User: The target is a DUF1573 domain-containing protein from Bacteroidota.

Target sequence: MKKILFIALSLTVLFACDNKQKEGHKDENELAEELRPTADKFPVMKFDRSVVDFGKITEGDTVFHTFKFTNTGNIPLVLSAVNASCGCTTPEWTNEPVEPGKSGYIKVKFNSKYKEGKLQKTVTAYANTLPPDNTVSFKVEVLKKPVQ

Starting nanobody, numbered sequentially like the target: QVQLVESGGGSVQAGGSLRLSCVASGDLSGDVIFGWFRQAPGKEREGVAALFRSDGSTYYADSVKGRFTVSLDNAKNTVYLQMNSLKPEDTALYYCAAYVIRGRGRGNSDVAKYWGQGTQVTVSA

Computed backbone of the complex, before any changes:
């Protein structure tokens, strides 16, 4: 009944009252506001195109692509790291916070030397999103180099 | 190299609370992102909450905002998930994850991802 409700509020008030200084108390409106859920604040990493097909290339070719994303959330989006599939990319990416409504990029580089056949490679961006890992990919078919 | 061990799962009635713990051990050098994920039967694993060790910032799925709180005790390398106002749809196997980021520059970042074994949470109507 009323005691259960007060126990929950008391825990919040006790935590808020444990200050090291002699500052004042919180009134009822401040306590109610602290008990409300925080406004939904998170970035959203939305890629223009999350899968790209480079088609057919010749062994030894180097292919570049830029994955563009837009922050469709309501707080700045920050990339912490970018990781690519083994042996194929050297990503360069936006280091600055991406403000709501603005765009960032992830550059990928694929070197096809010593590769052949149909390949699919992934690039993962780690950001202040949930989940933190955001994956894009590309497909490519590498044809053997003609004998000289 | 990094081990994560979850505990604190169990059965509870709707409206109840549980607190999950995730003890991390091993090489946690670098930037670390801790995550809680869950997987209900027949569904894909989904992110529930994340905590960035670098600045203490936290992020939540819409379905749990205001009910779940993620926190870190740095001295114990233990990540917690406080789950309040539990609903039957919160029933799932809950996993702790760690994204350990080592080195950063123009090339690939060195990121290792670790998972715990999972702890079951069951919420009855």
């Amino acid at each position: 009944m009323k005691k259960i409700l007060f126990i929950a509020l008391s825990l919040t008030v006790l935590f808020a009252c444990d200050n090291k200084q002699k500052e004042g108390h919180k009134d009822e409106n401040e306590l109610a506001e602290e008990l409300r859920p925080t406004a939904d604040k998170f970035p959203v990493m939305k890629f223009d195109r999350s899968v790209v097909d480079f088609g057919k290339i010749t062994e030894g070719d180097t292919v570049f692509h830029t994955f563009k994303f837009t922050n469709t959330g309501n707080i700045p989006l920050v990339l912490s790291a970018v990781n690519a599939s083994c042996g194929c990319t050297t990503p360069e990416w936006t280091n600055e916070p991406v403000e709501p409504g603005k765009s960032g990029y992830i550059k990928v580089k694929f070197n096809s030397k010593y590769k052949e056949g149909k390949l699919q490679k992934t690039v993962t961006a780690y950001a202040n999103t949930l989940p933190p890992d955001n994956t894009v990919s590309f497909k490519v078919e590498v044809l053997k180099k003609p004998v000289q | 190299q990094v081990q994560l061990v979850e505990s604190g799962g169990g059965s509870v009635q709707a409206g109840g609370s549980l607190r999950l713990s995730c003890v991390a051990s091993g090489d946690l050098s670098g930037d670390v992102i801790f995550g809680w994920f869950r997987q209900a039967p027949g569904k894909e694993r989904e992110g529930v909450a994340a905590l960035f060790r670098s600045d203490g910032s936290t992020y939540y799925a819409d379905s749990v905002k205001g009910r779940f709180t993620v926190s870190l005790d740095n001295a114990k390398n233990t990540v917690y998930l406080q789950m309040n106002s539990l609903k039957p749809e919160d029933t799932a196997l809950y996993y702790c994850a760690a994204y350990v980021i080592r080195g950063r520059g123009r090339g690939n970042s060195d990121v290792a991802k670790y998972w715990g074994q999972g702890t079951q949470v069951t919420v009855s109507a």

Model: Every structure and binding effect here is a model's prediction, presumably a reasonable guess but not a measurement.

User: What does G to S at position 107 do? This CDR3 glycine grazes the target's T90.

Model: The edit is computed to be neutral. Serine also just brushes T90, apparently adding little, and the parent sequence stays unchanged.

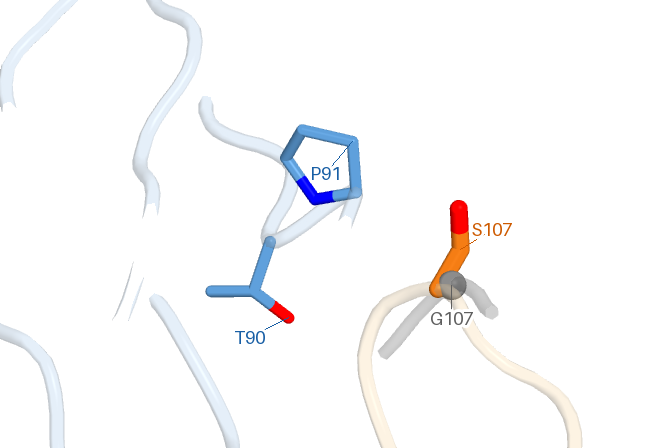
G to S at position 107 near T90 and P91, with the old side chain gray, the new one orange and target residues blue. Throughout, dashed lines are the polar contacts of just the one model drawn; the text counts only contacts that most of the models share.

User: And R to W at position 106, where arginine lightly touches the target's T90 and P91?

Model: This is computed to be strongly unfavorable, with no reliable binding pose. The arginine's faint contacts don't explain so large an effect.

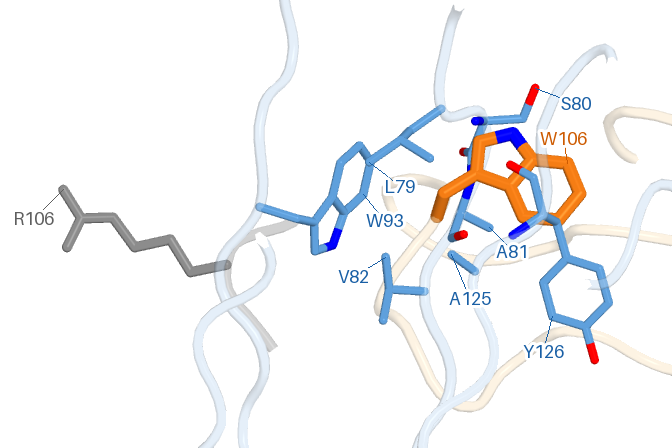
R to W at position 106, with target residues including V82 and W93.

User: The binder's K113 forms a salt bridge with the target's D133. What about K to N at position 113?

Model: The candidate is computed to be highly unfavorable and cannot be placed with confidence. Asparagine is shorter and uncharged, so losing the charge pair is the likely cause.

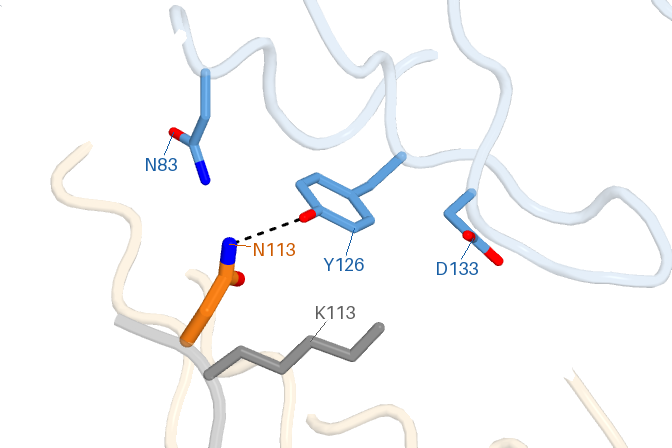
K to N at position 113, with target N83, Y126 and D133.

User: Take R to P at position 106 with S to P at position 109. R106 skims the target's T90 and P91, while S109 touches A81 and hydrogen-bonds to the V82 backbone.

Model: Together they are computed to be very unfavorable, leaving the pose uncertain. Proline lacks a backbone NH and could disrupt pairing with V82, though either edit may be responsible.

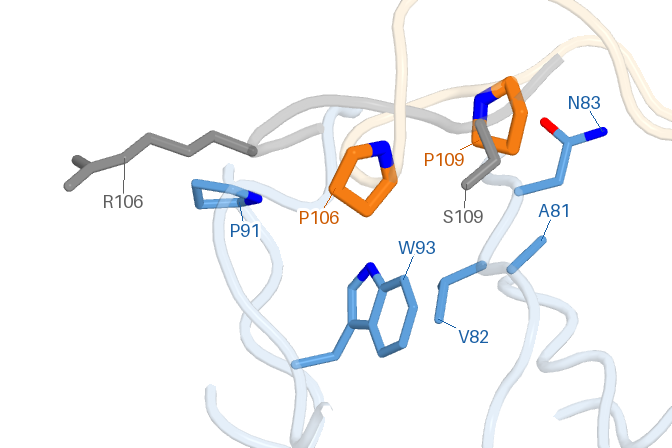
R to P at position 106 and S to P at position 109, near target V82, P91 and W93.

User: How about Y to H at position 99 with S to R at position 109? Y99 lies against the target's Y126, P132 and D133, hydrogen-bonding to D133, and S109 pairs with V82.

Model: The pair is computed to be strongly unfavorable, and no dependable pose emerges. Histidine may cover the patch poorly, or arginine may crowd the target's strand.

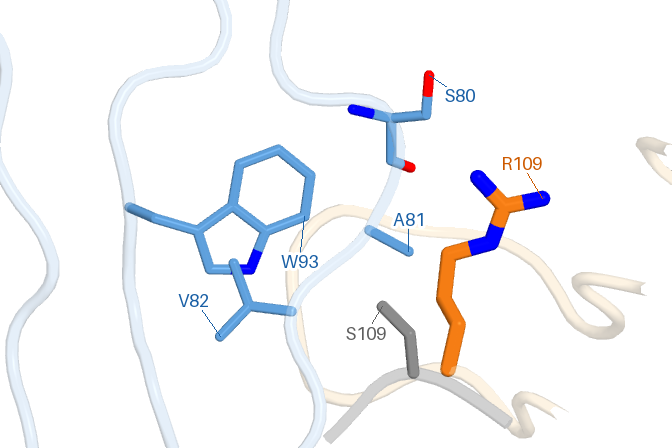
S to R at position 109, with target S80, A81, V82 and W93.

User: In CDR2, F52 rests against the target's A127 and N128. What does F to Y at position 52 do?

Model: It is computed to be unfavorable. Tyrosine keeps those contacts and adds hydrogen bonds to the backbone of both residues, so the contacts don't explain the decline. Possibly the bonds fail to repay the cost of taking a hydroxyl out of water.

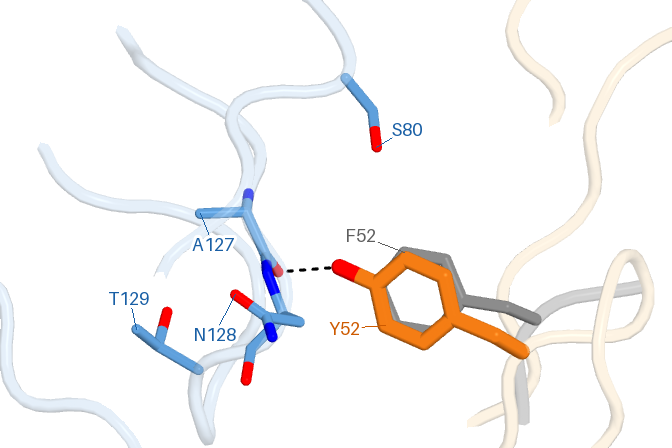
F to Y at position 52, beside target A127 and N128.

User: Suppose F to Y at position 52 comes with Y to V at position 99, changing the rings that meet the target's N128 and its Y126, P132 and D133 patch.

Model: That is computed to be highly unfavorable, with no trustworthy pose. It fares worse than the position 52 edit alone, suggesting that valine cannot replace Y99's broad ring and hydrogen bond.

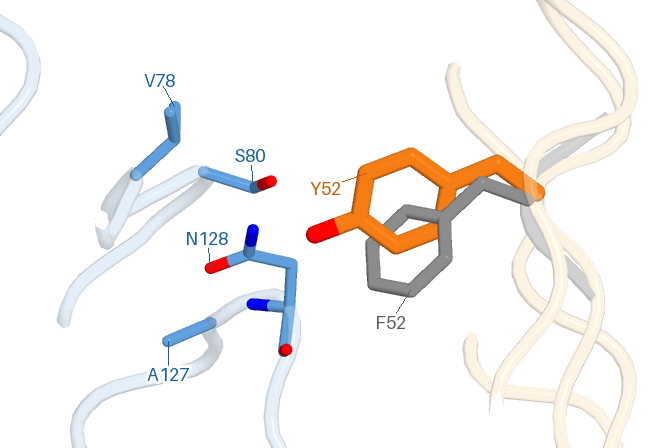
F to Y at position 52, with target S80, A127 and N128.

User: What about N to L at position 108? The asparagine touches the target's A84 and hydrogen-bonds to its backbone.

Model: Leucine is computed to be very unfavorable, and the model finds no convincing placement. Its side chain cannot hydrogen-bond, which probably matters beside exposed backbone.

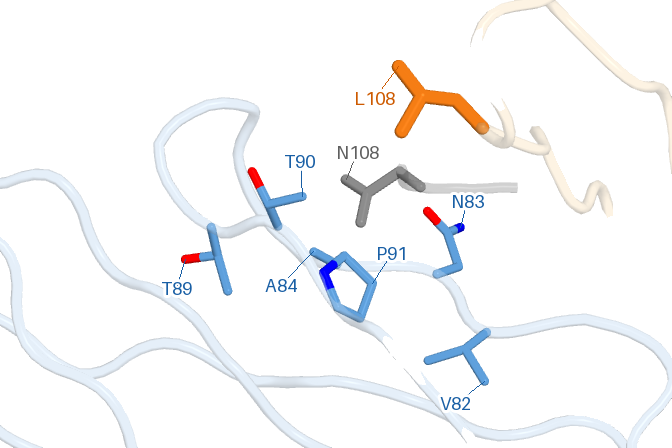
N to L at position 108, with target N83, A84 and T90.

User: Consider Y to K at position 59 with S to L at position 109. Y59 contacts and hydrogen-bonds to the target's N128, and S109 sits against A81 and V82.

Model: This candidate is computed to be strongly unfavorable, without a settled pose. Leucine may be too bulky beside the strand, but the lysine could equally be at fault.

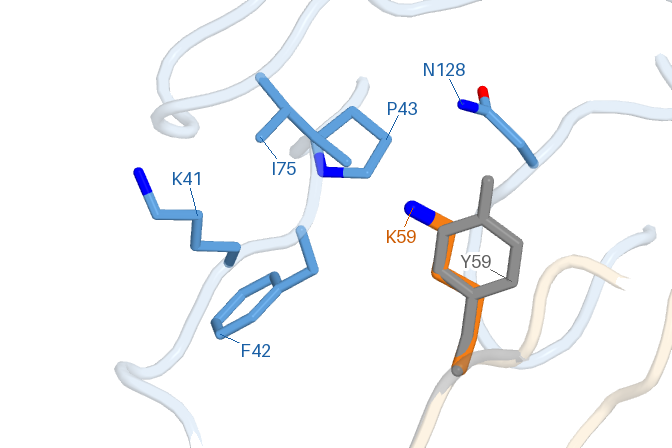
Y to K at position 59, with target F42, P43, I75 and N128.

User: And A to T at position 50? This CDR2 alanine only just reaches the target's L130 and P132.

Model: The edit is computed to be favorable and joins the parent sequence. Threonine nestles against both residues, and the binder's Y59 gains contact with I75. The slightly larger side chain probably fills a gap beside this nonpolar loop.

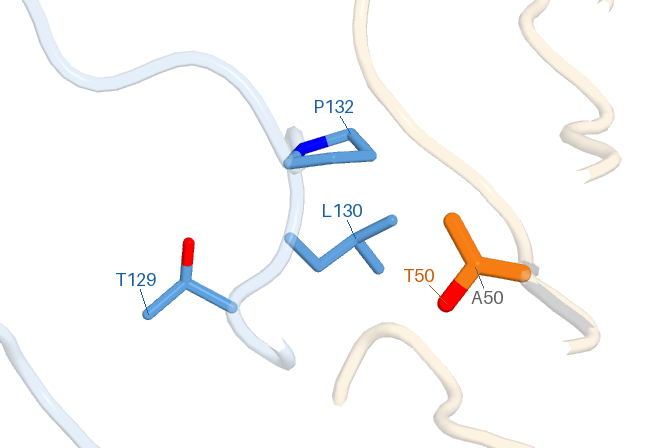
A to T at position 50, beside target L130 and P132.

User: Try I to M at position 33 with R to A at position 106. I33 in CDR1 meets the target's P132, and R106 now forms a salt bridge with E92.

Model: These are computed to be very unfavorable. Methionine still meets P132, but alanine makes no lasting contact. Elsewhere, the binder gains contacts with S80 and T90 and loses ones with N83 and A84. The missing salt bridge is a plausible cause, though it isn't isolated.

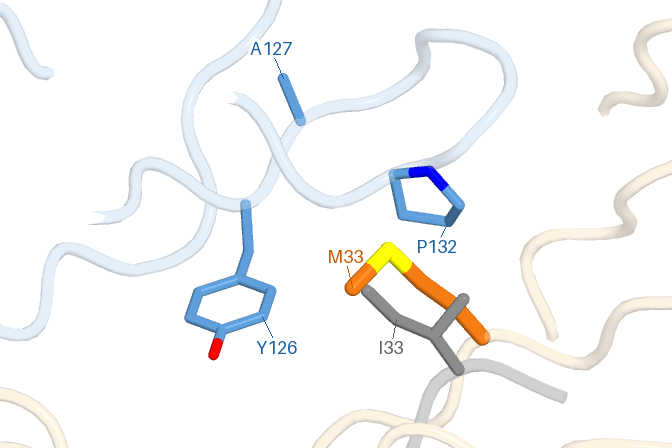
I to M at position 33, with target Y126, A127 and P132.

User: What of Y to M at position 59 with G to S at position 105? Y59 touches the target's I75 and hydrogen-bonds to N128, while G105 brushes W93.

Model: The combination is computed to be favorable, and both edits enter the parent sequence. The pose shifts, with methionine settling against the target's F42 and P43 and serine holding no steady contact. A flexible nonpolar chain may suit that patch, although serine could help by shaping CDR3.

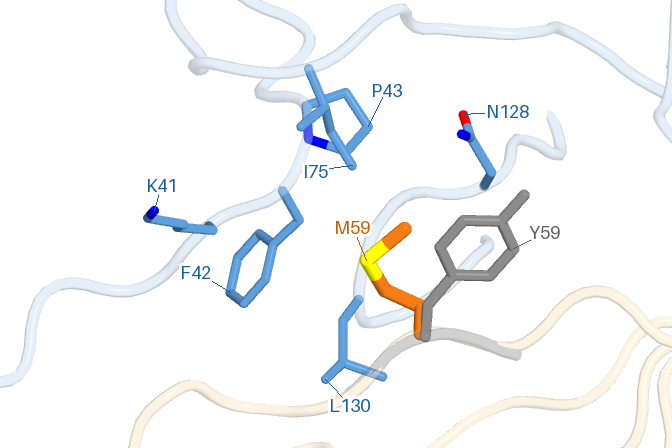
Y to M at position 59, with target F42, P43, I75 and N128.

User: How about G to R at position 103 with G to Y at position 107? G103 has no stable target contact, and G107 makes a backbone hydrogen bond to T90.

Model: This pair is computed to be favorable and is carried forward too. Arginine hydrogen-bonds to the target's S80 backbone. Tyrosine lies along P91, E92 and W93, with backbone hydrogen bonds to T90 and W93. The binder's N108 trades its A84 bond for T90, V111 reaches N83, and S109 loses its A81 contact and part of its bonding to V82. The added coverage probably outweighs those losses, but neither edit can be credited alone.

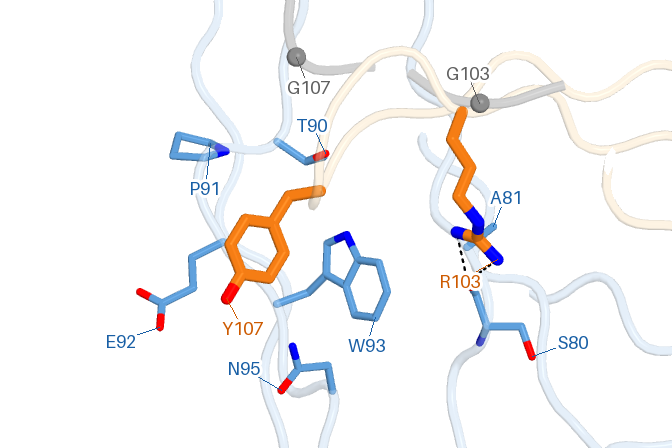
G to R at position 103 and G to Y at position 107, with target S80, P91, E92 and W93.

User: Take F to I at position 52 with N to S at position 108. F52 touches the target's N128, and N108 hydrogen-bonds to T90.

Model: They are computed to be highly unfavorable. Isoleucine still reaches N128, but serine loses hold of the target. The binder's Y107 and S109 drop backbone bonds to T90 and V82, and its D62 leaves F42, although its K65 gains a salt bridge with D40. Serine may be too short to anchor CDR3, but isoleucine could contribute.

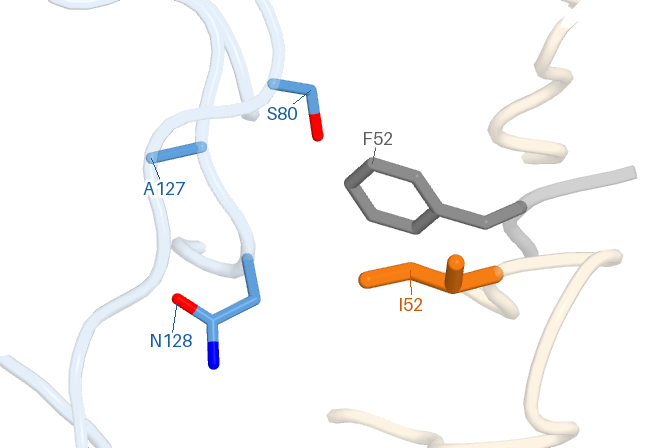
F to I at position 52, with target S80, A127 and N128.

User: And M to Y at position 59 with V to A at position 111? M59 rests on the target's P43, and V111 on N83 and Y126.

Model: The candidate is computed to be strongly unfavorable. Tyrosine returns to N128, alanine keeps valine's partners, and the binder gains contacts with Y126 and L130. Leaving P43 or thinning the packing at position 111 might be responsible, but the contacts don't settle it.

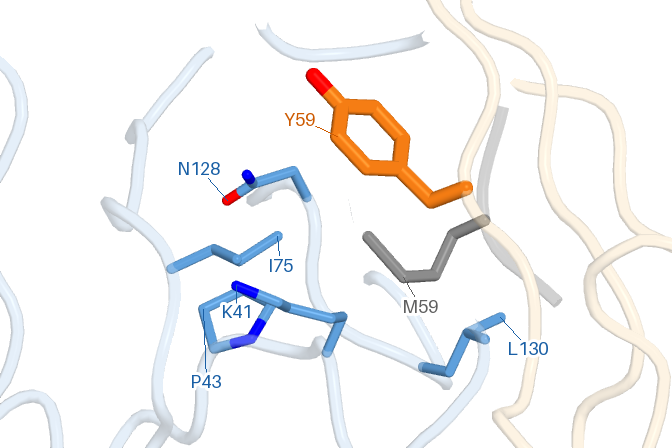
M to Y at position 59, with target P43, I75 and N128.

User: Which design is best overall, and what does this target want?

Model: The best carries T50, M59, R103, S105 and Y107. It is computed to be far more favorable than the start, with a confidently modelled interface.

Final sequence: QVQLVESGGGSVQAGGSLRLSCVASGDLSGDVIFGWFRQAPGKEREGVATLFRSDGSTMYADSVKGRFTVSLDNAKNTVYLQMNSLKPEDTALYYCAAYVIRRRSRYNSDVAKYWGQGTQVTVSA

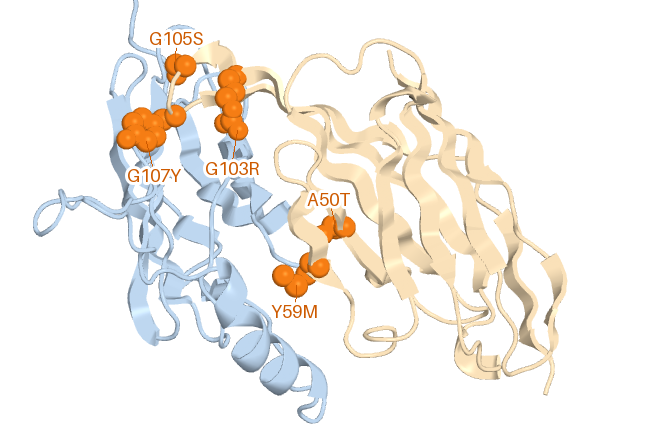
The final complex, target pale blue and binder pale orange, with side chains that differ from the start as orange spheres.

The predictions favor close packing around the target's P131 and P132, supplied by the binder's I33, F37, T50 and Y99. The target's D133 appears to want both tyrosine's hydrogen bond from position 99 and a positive charge at 113. Phenylalanine at 52 suits N128, and flexible, nonpolar methionine at 59 appears to suit P43.

Along the target's S80 to N83 and T90 to W93, they favor a CDR3 that bonds to backbone: long, polar R103, aromatic Y107, N108 with its amide, and small S109, with V111 against N83 and Y126.

They argue against removing the charge at 113, a hydroxyl on the ring at 52, tryptophan at 106 and leucine at 108. Proline or bulky residues at 109 and smaller ones at 99, 108 or 111 also look risky, though that evidence comes only from paired edits.